Student: The target is an archaeal carboxypeptidase regulatory-like domain-containing protein.

Its sequence is: MIIIPILEGRVTDENRVPIPMCPVEVGGRVIMTDNEGKFSIELPKGKYSLKIKHPAYWEVSRKIDLNSDFYTHIILRKIE

The starting nanobody is: QVQLVETGGGLVQAGGSLRLSCAASGNISSIKNMGWFRQAPGKQRELVAAIDTGGTPHYADSVKGRFTISRDNTKGSVYLQMNSLKPEDTAVYYCAATALEGRHTSSAYWGRGTQVTVSS

Predicted complex (target, then binder):
Amino acid sequence: MIIIPILEGRVTDENRVPIPMCPVEVGGRVIMTDNEGKFSIELPKGKYSLKIKHPAYWEVSRKIDLNSDFYTHIILRKIE
Amino acid sequence: QVQLVETGGGLVQAGGSLRLSCAASGNISSIKNMGWFRQAPGKQRELVAAIDTGGTPHYADSVKGRFTISRDNTKGSVYLQMNSLKPEDTAVYYCAATALEGRHTSSAYWGRGTQVTVSS
């Protein structure tokens, strides 16, 4: 049996307000957050670069070493 | 898998109104959030409005009070009523959806887009 880890997270602004339908690039895929700013994806174990390019916010890139289920909270900083 | 098709774009005078429609097909029951993005020439695609399965909307600041998103979960459709249109609203508008695929993957789907042009 192969256990595939789950990468989960939440995307908010600096005031922790959820950012819905925010595209998240990871593992060669683009996924999106829900109305609570949450995203999830099943990926094989490995190292990944998680990127968020949202026109209203500064770009974020995070390196993730995915060995088991993992959770991250990503805060986007608004471009003023 | 999910396919999305937009309709309702066109040319309209400033101050006018348009209603965009998007129909989903395929595995409609897997769809969670639906929404509208837009992309003006030379700019990045930006979220305009989103709506969850319960009907709770979210709007970009630039369209609050002018645009209204709604959905029909039975038909798998999402709509964008655009009032008080401005030339700055000129863009290709894309329907988008999130779908839960497998146990834990939140896949993103995009339509081909529909042109909205607002003239002075």
């Amino acid at each position: 049996m192969i256990i595939i880890p789950i990468l989960e997270g939440r995307v908010t602004d600096e005031n922790r307000v959820p950012i819905p339908m925010c595209p998240v690039e990871v593992g060669g895929r683009v996924i999106m957050t829900d109305n609570e700013g949450k995203f999830s994806i099943e990926l094989p174990k490995g190292k990944y670069s998680l990127k968020i390019k949202h026109p209203a916010y500064w770009e974020v890139s995070r390196k993730i070493d995915l060995n088991s289920d993992f959770y991250t909270h990503i805060i986007l900083r608004k471009i003023e | 898998q999910v396919q999305l098709v937009e309709t309702g774009g066109g040319l309209v005078q400033a101050g006018g109104s348009l209603r965009l429609s998007c129909a989903a097909s395929g595995n409609i029951s897997s769809i969670k959030n639906m929404g509208w993005f837009r992309q003006a020439p030379g700019k990045q695609r930006e979220l305009v409005a989103a709506i969850d399965t319960g009907g709770t909307p979210h709007y970009a600041d630039s369209v609050k009070g002018r645009f209204t998103i709604s959905r029909d979960n039975t038909k798998g459709s999402v709509y964008l009523q655009m009032n008080s249109l401005k030339p700055e609203d000129t863009a290709v508008y894309y329907c988008a959806a999130t779908a839960l695929e497998g146990r834990h993957t939140s896949s993103a789907y995009w339509g081909r887009g529909t042109q909205v042009t607002v003239s002075s």

All structures and binding effects here are predictions, not experimental findings.

The first trial changes the binder's T to I at position 98 and G to S at position 102, numbering sequentially along each chain. Would you keep this variant or drop it?

Tutor: Drop it; predicted binding suffers. In the binder's CDR3 loop, T98 rests against target M32, while G102 has no stable partner. The variant has no reliable docked position, so its contacts cannot tell us which mutation is responsible.

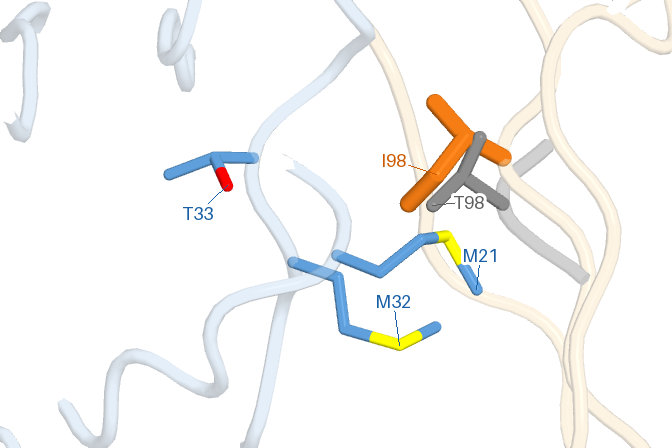
T to I at position 98 near target M21, M32 and T33, with the old side chain gray, the new one orange and target residues blue. Here and below, any dashes link polar atoms that lie close in one sampled model; the text counts only contacts that most of the models share.

Student: T to I at position 56 and R to H at position 103: keep or toss?

Tutor: Toss; modelled binding worsens. Binder T56, in CDR2, only grazes target N35, and binder R103, in CDR3, only grazes target E42. The variant's placement is uncertain, and such light contacts don't explain the loss.

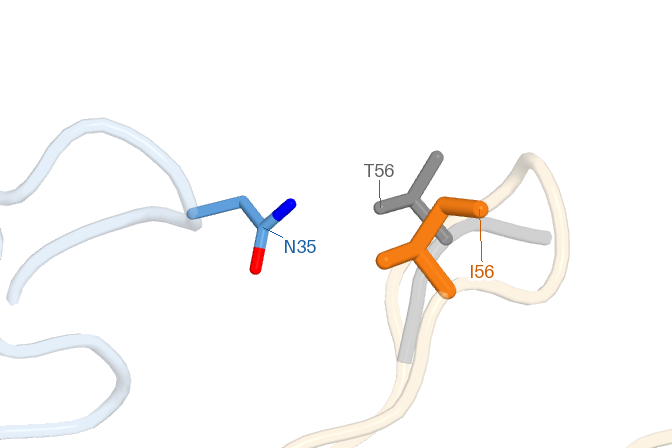
T to I at position 56, with target N35.

Student: What is the net effect of T to K at position 56, A to K at position 96 and T to L at position 105?

Tutor: A large net loss in predicted binding, with no dependable pose. Binder T105 hydrogen-bonds to the backbone of target E42, which leucine's side chain cannot do. Lysine at 96 also puts a long, charged group where alanine brushes target M21 and M32, both hydrophobic. Either could contribute.

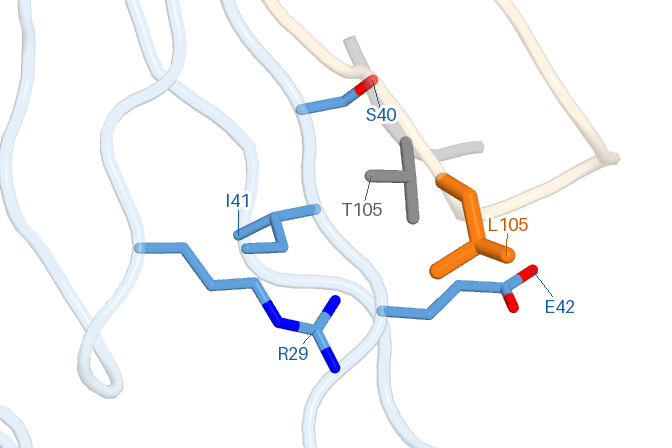
T to L at position 105, overlaid on the earlier pose, with target R29, S40, I41 and E42.

Student: Will G to T at position 35 with T to Q at position 56 bind the target worse?

Tutor: Yes, far worse in the prediction. Binder G35, in CDR1, lies just within reach of target M21. Glycine may leave room for that methionine which threonine takes away, but the variant cannot be placed reliably, and position 56 changes too.

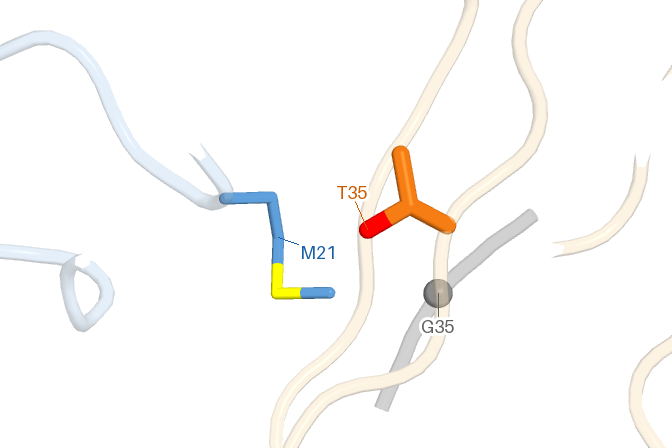
G to T at position 35, with target M21.

Student: Consider N to D at position 33 and A to L at position 96. Does that raise, lower or preserve binding?

Tutor: It lowers predicted binding sharply. Binder N33, in CDR1, lies against target M21 and D34, and binder A96 skims target M21 and M32. Aspartate adds charge and leucine adds bulk; with no trustworthy pose, this trial cannot separate their effects.

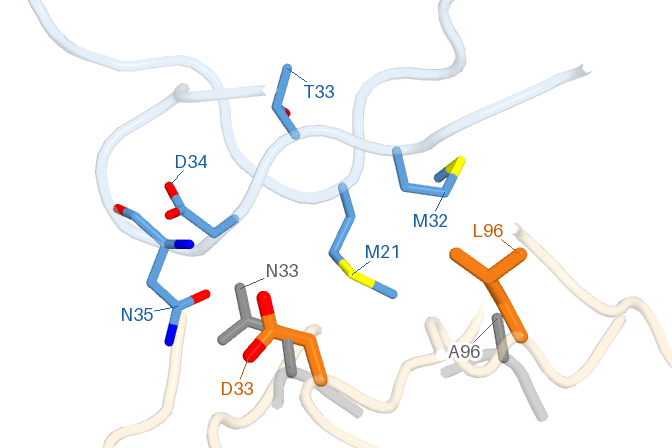
N to D at position 33 and A to L at position 96, with target M21, M32, D34 and N35.

Student: Would it improve the running best to swap in G to E at position 35, D to E at position 52 and H to Y at position 104?

Tutor: No, that is a major predicted setback, with docking unresolved. Binder D52 hydrogen-bonds to target N35, and binder H104 nestles against target I6 and E42 while bonding to S40 and I41 through its backbone. Every replacement is larger, so crowding is plausible.

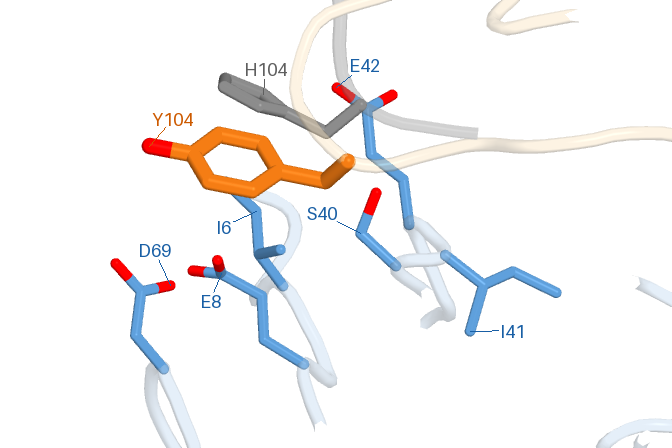
H to Y at position 104, overlaid on the earlier pose, with target I6, S40, I41 and E42.

Student: Would you keep or drop A to F at position 96 with S to F at position 106?

Tutor: Drop it; computed binding suffers badly, and no clear pose emerges. Binder S106 pairs backbone to backbone with target S40, which phenylalanine could in principle still do. The ring at 96 may be too big beside the target's methionines, though neither mutation is isolated.

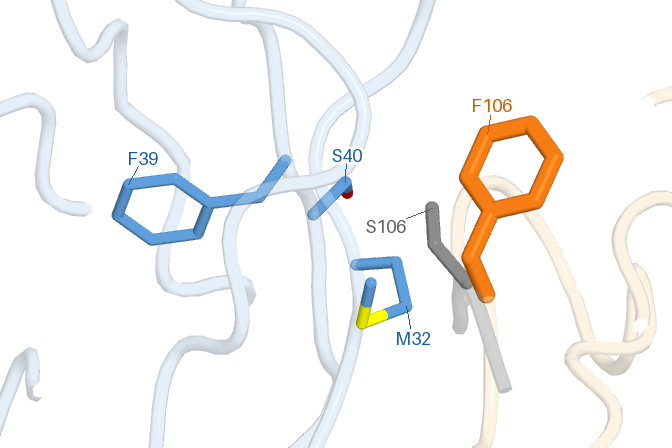
S to F at position 106, with target M32, F39 and S40.

Student: T to Y at position 98 and S to G at position 106: keep or toss?

Tutor: Toss; binding is expected to worsen. Tyrosine is much bulkier than the threonine touching target M32, and glycine may loosen the backbone paired with target S40. Both are guesses, since the new arrangement is uncertain.

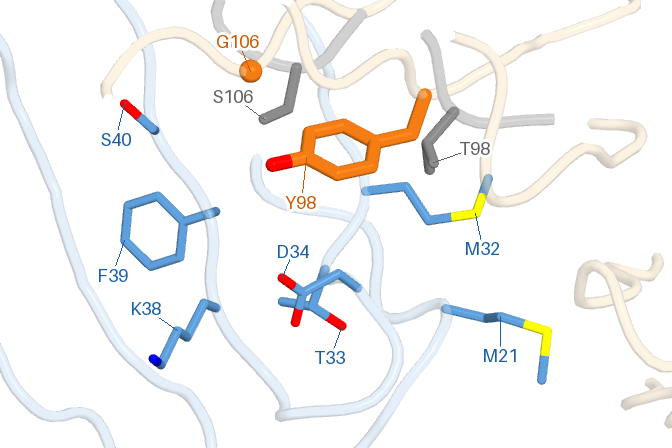
T to Y at position 98 and S to G at position 106, with target M21, M32, D34 and S40.

Student: What is the net effect of T to Q at position 56, H to L at position 58 and A to M at position 96?

Tutor: A net loss in modelled binding. Binder H58, in CDR2, leans on target P20, and the variant docks too uncertainly to show whether leucine does likewise. Enlarging binder A96 again accompanies a loss, suggesting limited room there.

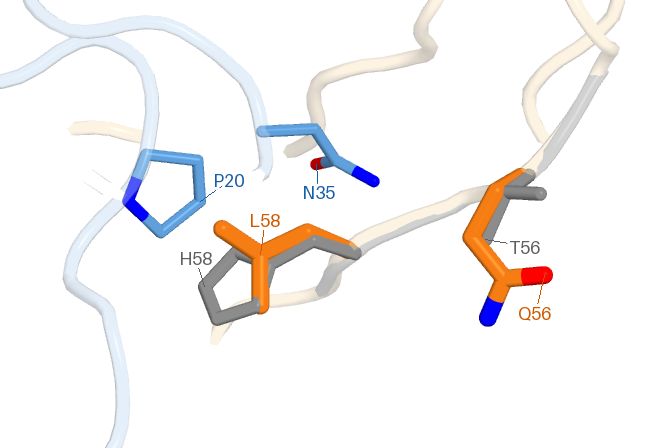
H to L at position 58 and T to Q at position 56, overlaid on the earlier pose, with target P20 and N35.

Student: Will N to D at position 33, S to Y at position 106 and S to Q at position 107 make binding worse?

Tutor: No, predicted binding is better, and this becomes the running best. Binder S107 had no steady partner, whereas Q107 hydrogen-bonds to target R29 and the backbone of V30, plausibly through its longer reach. Binder Y106 keeps the backbone pairing with target S40 and adds one with M32. Binder D33 stays against target M21 but trades contact with D34 for a hydrogen bond to N35's backbone.

Elsewhere, binder A108 gains backbone pairing and packing with target V30, and binder W110 meets target P23, while binder D61 loses its salt bridge to target K78. Fuller pairing of CDR3 with the target's strands may explain the gain, but no single mutation can take credit.

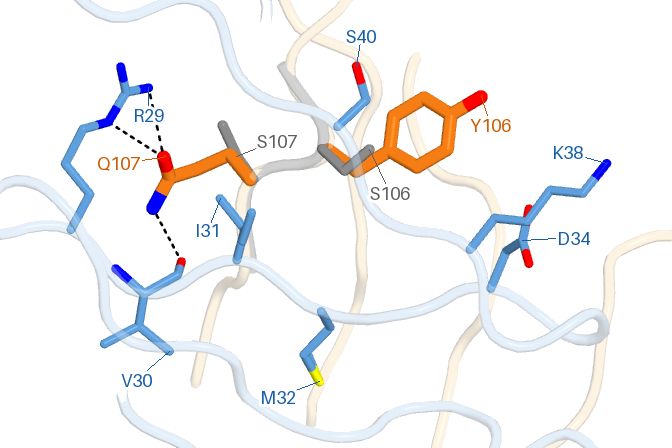
S to Y at position 106 and S to Q at position 107, with target R29, V30, M32 and S40.

Student: Consider H to D at position 104 and Y to I at position 106. Is binding raised, lowered or preserved?

Tutor: Greatly lowered in the prediction, with no settled pose. Aspartate puts a negative charge where histidine touches the acidic target E42, so repulsion is possible. Isoleucine also removes the ring from a residue paired with target M32 and S40.

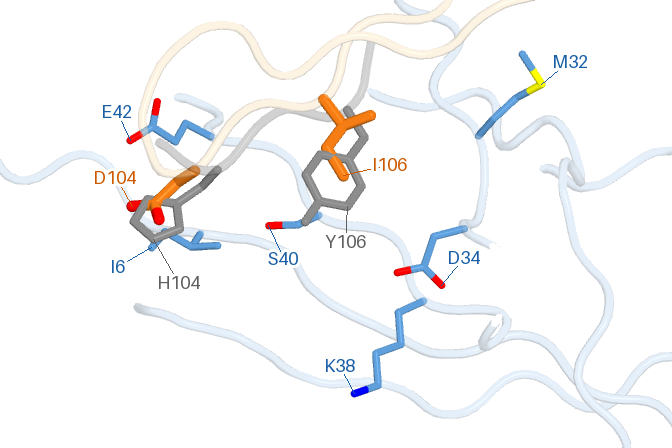
Y to I at position 106 and H to D at position 104, overlaid on the earlier pose, with target I6, M32, S40 and E42.

Student: Would M to F at position 34 and G to E at position 35 improve on the running best?

Tutor: No, a large setback is predicted. Both original residues lightly touch target M21, and the variant's placement is unclear. Every variant replacing binder G35 so far loses heavily, consistent with a tight space, although each carries other mutations.

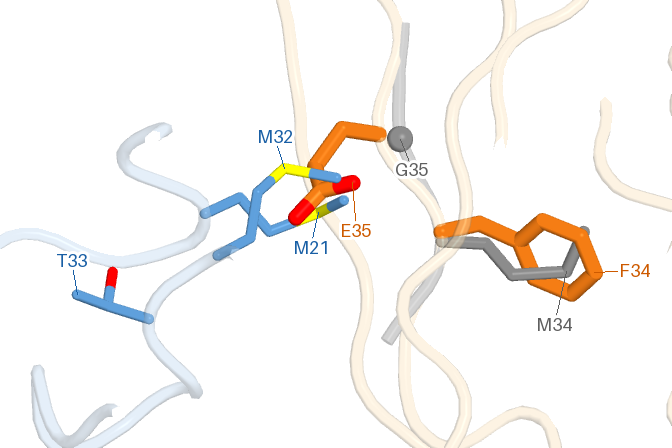
G to E at position 35 and M to F at position 34, overlaid on the earlier pose, with target M21, M32 and T33.

Student: Would you keep or drop R to S at position 103, Y to P at position 106 and Q to R at position 107?

Tutor: Drop it; modelled binding suffers severely. Proline lacks a backbone amide hydrogen, so it could disrupt pairing with target M32 and S40. Arginine at 107 also brings positive charge toward target R29. No reliable pose is available to check either idea.

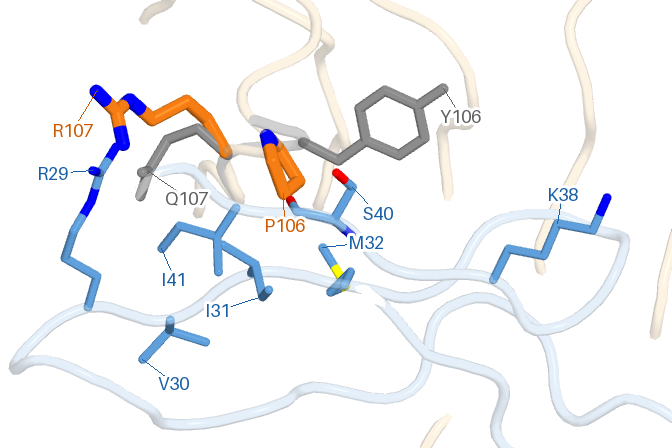
Y to P at position 106 and Q to R at position 107, overlaid on the earlier pose, with target R29, V30, M32 and S40.

Student: D to L at position 52, T to A at position 105 and A to I at position 108: keep or toss?

Tutor: Toss; predicted binding is much worse, and the docking is uncertain. Binder D52 and T105 lose polar groups suited to bonding with target N35 and the E42 backbone, respectively. Isoleucine may also crowd the spot where alanine fits against target V30, I31 and M32.

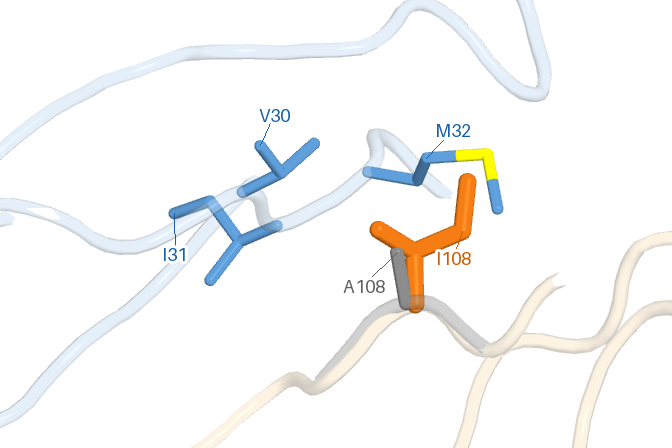
A to I at position 108, overlaid on the earlier pose, with target V30, I31 and M32.

Student: What is the net effect of H to N at position 58 and T to L at position 98?

Tutor: A large net gain in predicted binding, so both mutations join the running best. Binder N58 still touches target P20 and adds a hydrogen bond to N35. Binder L98 reaches target D34 as well as M32. Target D34 also gains a salt bridge with binder K32 and packing from binder D33 and Y106. Leucine's hydrophobic surface probably suits the methionine, and asparagine's amide suits another amide, but their contributions are not separated.

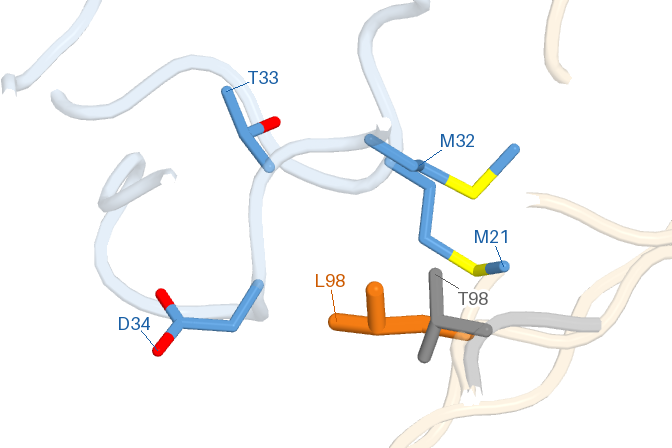
T to L at position 98, with target M21, M32, T33 and D34.

Student: Will N to A at position 58 with Y to F at position 106 bind worse?

Tutor: No, about equally in the prediction, and the running best stays. Binder F106 retains tyrosine's backbone bonds and its packing against target D34, K38, F39 and S40, so the hydroxyl looks dispensable. Binder A58 loses the hydrogen bond and merely brushes target P20 and N35. That hints, without proving it, that leucine mattered more in the previous trial.

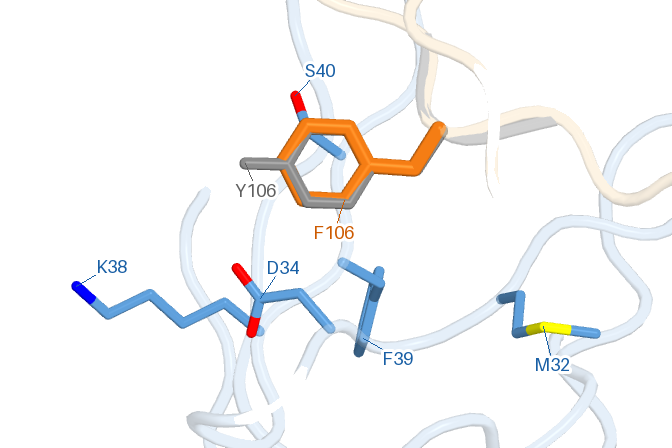
Y to F at position 106, with target M32, D34, K38, F39 and S40.

Student: Consider N to L at position 58, H to V at position 104 and T to K at position 105. Does that raise, lower or preserve binding?

Tutor: It lowers computed binding steeply and leaves no convincing pose. Since position 58 appears to tolerate alanine, suspicion leans toward losing histidine's fit against target I6 and E42, or threonine's contacts with target I41 and E42. Leucine could still contribute.

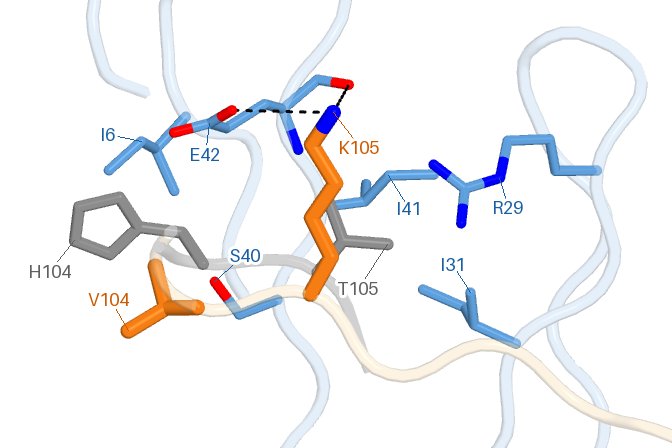
T to K at position 105 and H to V at position 104, with target I6, S40, I41 and E42.

Student: Would swapping in L to I at position 98 and A to S at position 108 improve the running best?

Tutor: Yes, an improvement is predicted, and both are carried forward. Binder I98 keeps contact with target M32 and D34. Binder S108 stays against target M32, giving up alanine's backbone pairing and other packing for a hydrogen bond to target V30's backbone, presumably through its hydroxyl. Binder K32 now also presses against target D34, while binder D33 and W110 lose contact with target M21 and P23, respectively.

These mixed changes don't clearly explain the gain. Isoleucine at 98 also featured in the first trial's loss, so the accompanying mutations seem to matter.

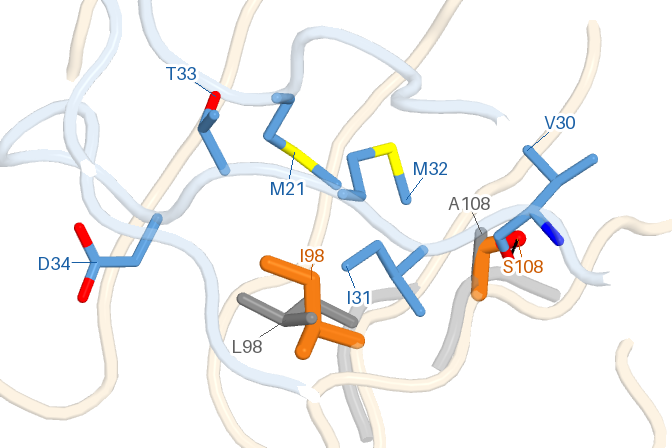
A to S at position 108 and L to I at position 98, with target V30, I31, M32 and D34.

Student: Would you keep or drop E to K at position 101 with T to Y at position 105?

Tutor: Drop it; predicted binding suffers greatly. Binder E101, in CDR3, forms a salt bridge with target R29, whereas lysine shares arginine's charge and finds no steady partner. Binder Y105 still touches target I41 but loses threonine's bond to the E42 backbone. Binder Y106 and Q107 also lose their bonds to the backbones of target M32 and V30. New contacts, from binder I98 to target M21 and binder Y106 to target D34, apparently cannot compensate.

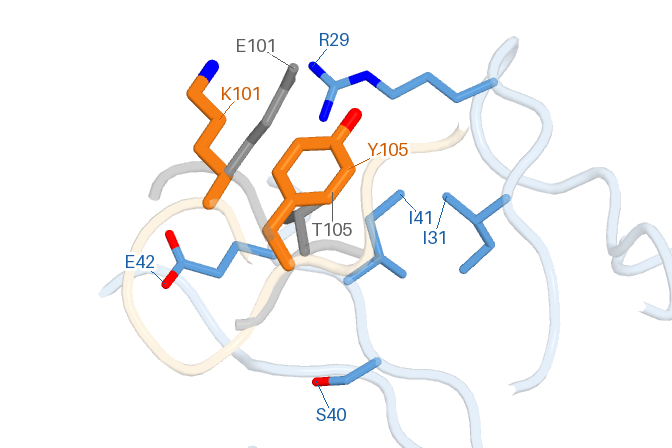
T to Y at position 105 and E to K at position 101, with target R29, I41 and E42.

Student: Which design is best overall?

Tutor: The one carrying D33, N58, I98, Y106, Q107 and S108. It is predicted to bind far better than the start, and its interface is modelled with confidence.

Its sequence is: QVQLVETGGGLVQAGGSLRLSCAASGNISSIKDMGWFRQAPGKQRELVAAIDTGGTPNYADSVKGRFTISRDNTKGSVYLQMNSLKPEDTAVYYCAAIALEGRHTYQSYWGRGTQVTVSS

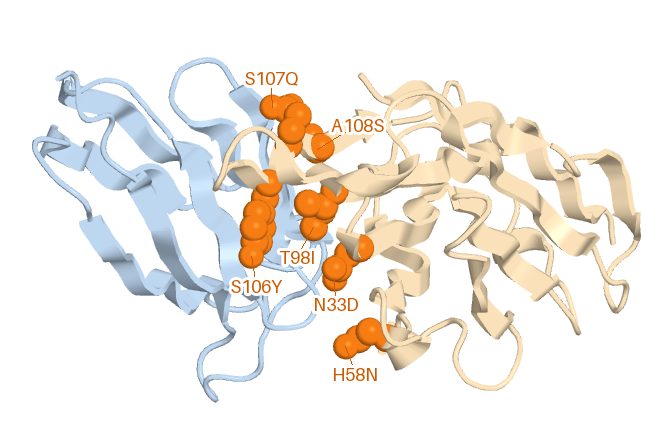
The whole final complex, with the target pale blue, the binder pale orange and side chains that differ from the start as orange spheres.

Student: What does this target want from a binder?

Tutor: The predictions favor a CDR3 that hydrogen-bonds along the target's strands, at V30 to M32 and S40 to E42. On the binder, that means histidine at 104, threonine at 105, an aromatic ring at 106, glutamine at 107 and a small residue such as serine at 108.

They also favor hydrophobic cover for target M21 and M32, supplied by isoleucine or leucine at binder position 98, together with A50 and the framework's F37, L47 and W110. Around that patch go complementary polar partners: binder E101 for target R29, binder K32 for target D34, and binder D33 and D52 for target N35. Binder position 58 looks more forgiving.

The predictions argue against enlarging binder G35 or A96, putting proline in the paired backbone, removing the hydrogen bond at 105, or facing target R29 or E42 with a like charge. Because every trial combines mutations, each of these preferences remains an inference.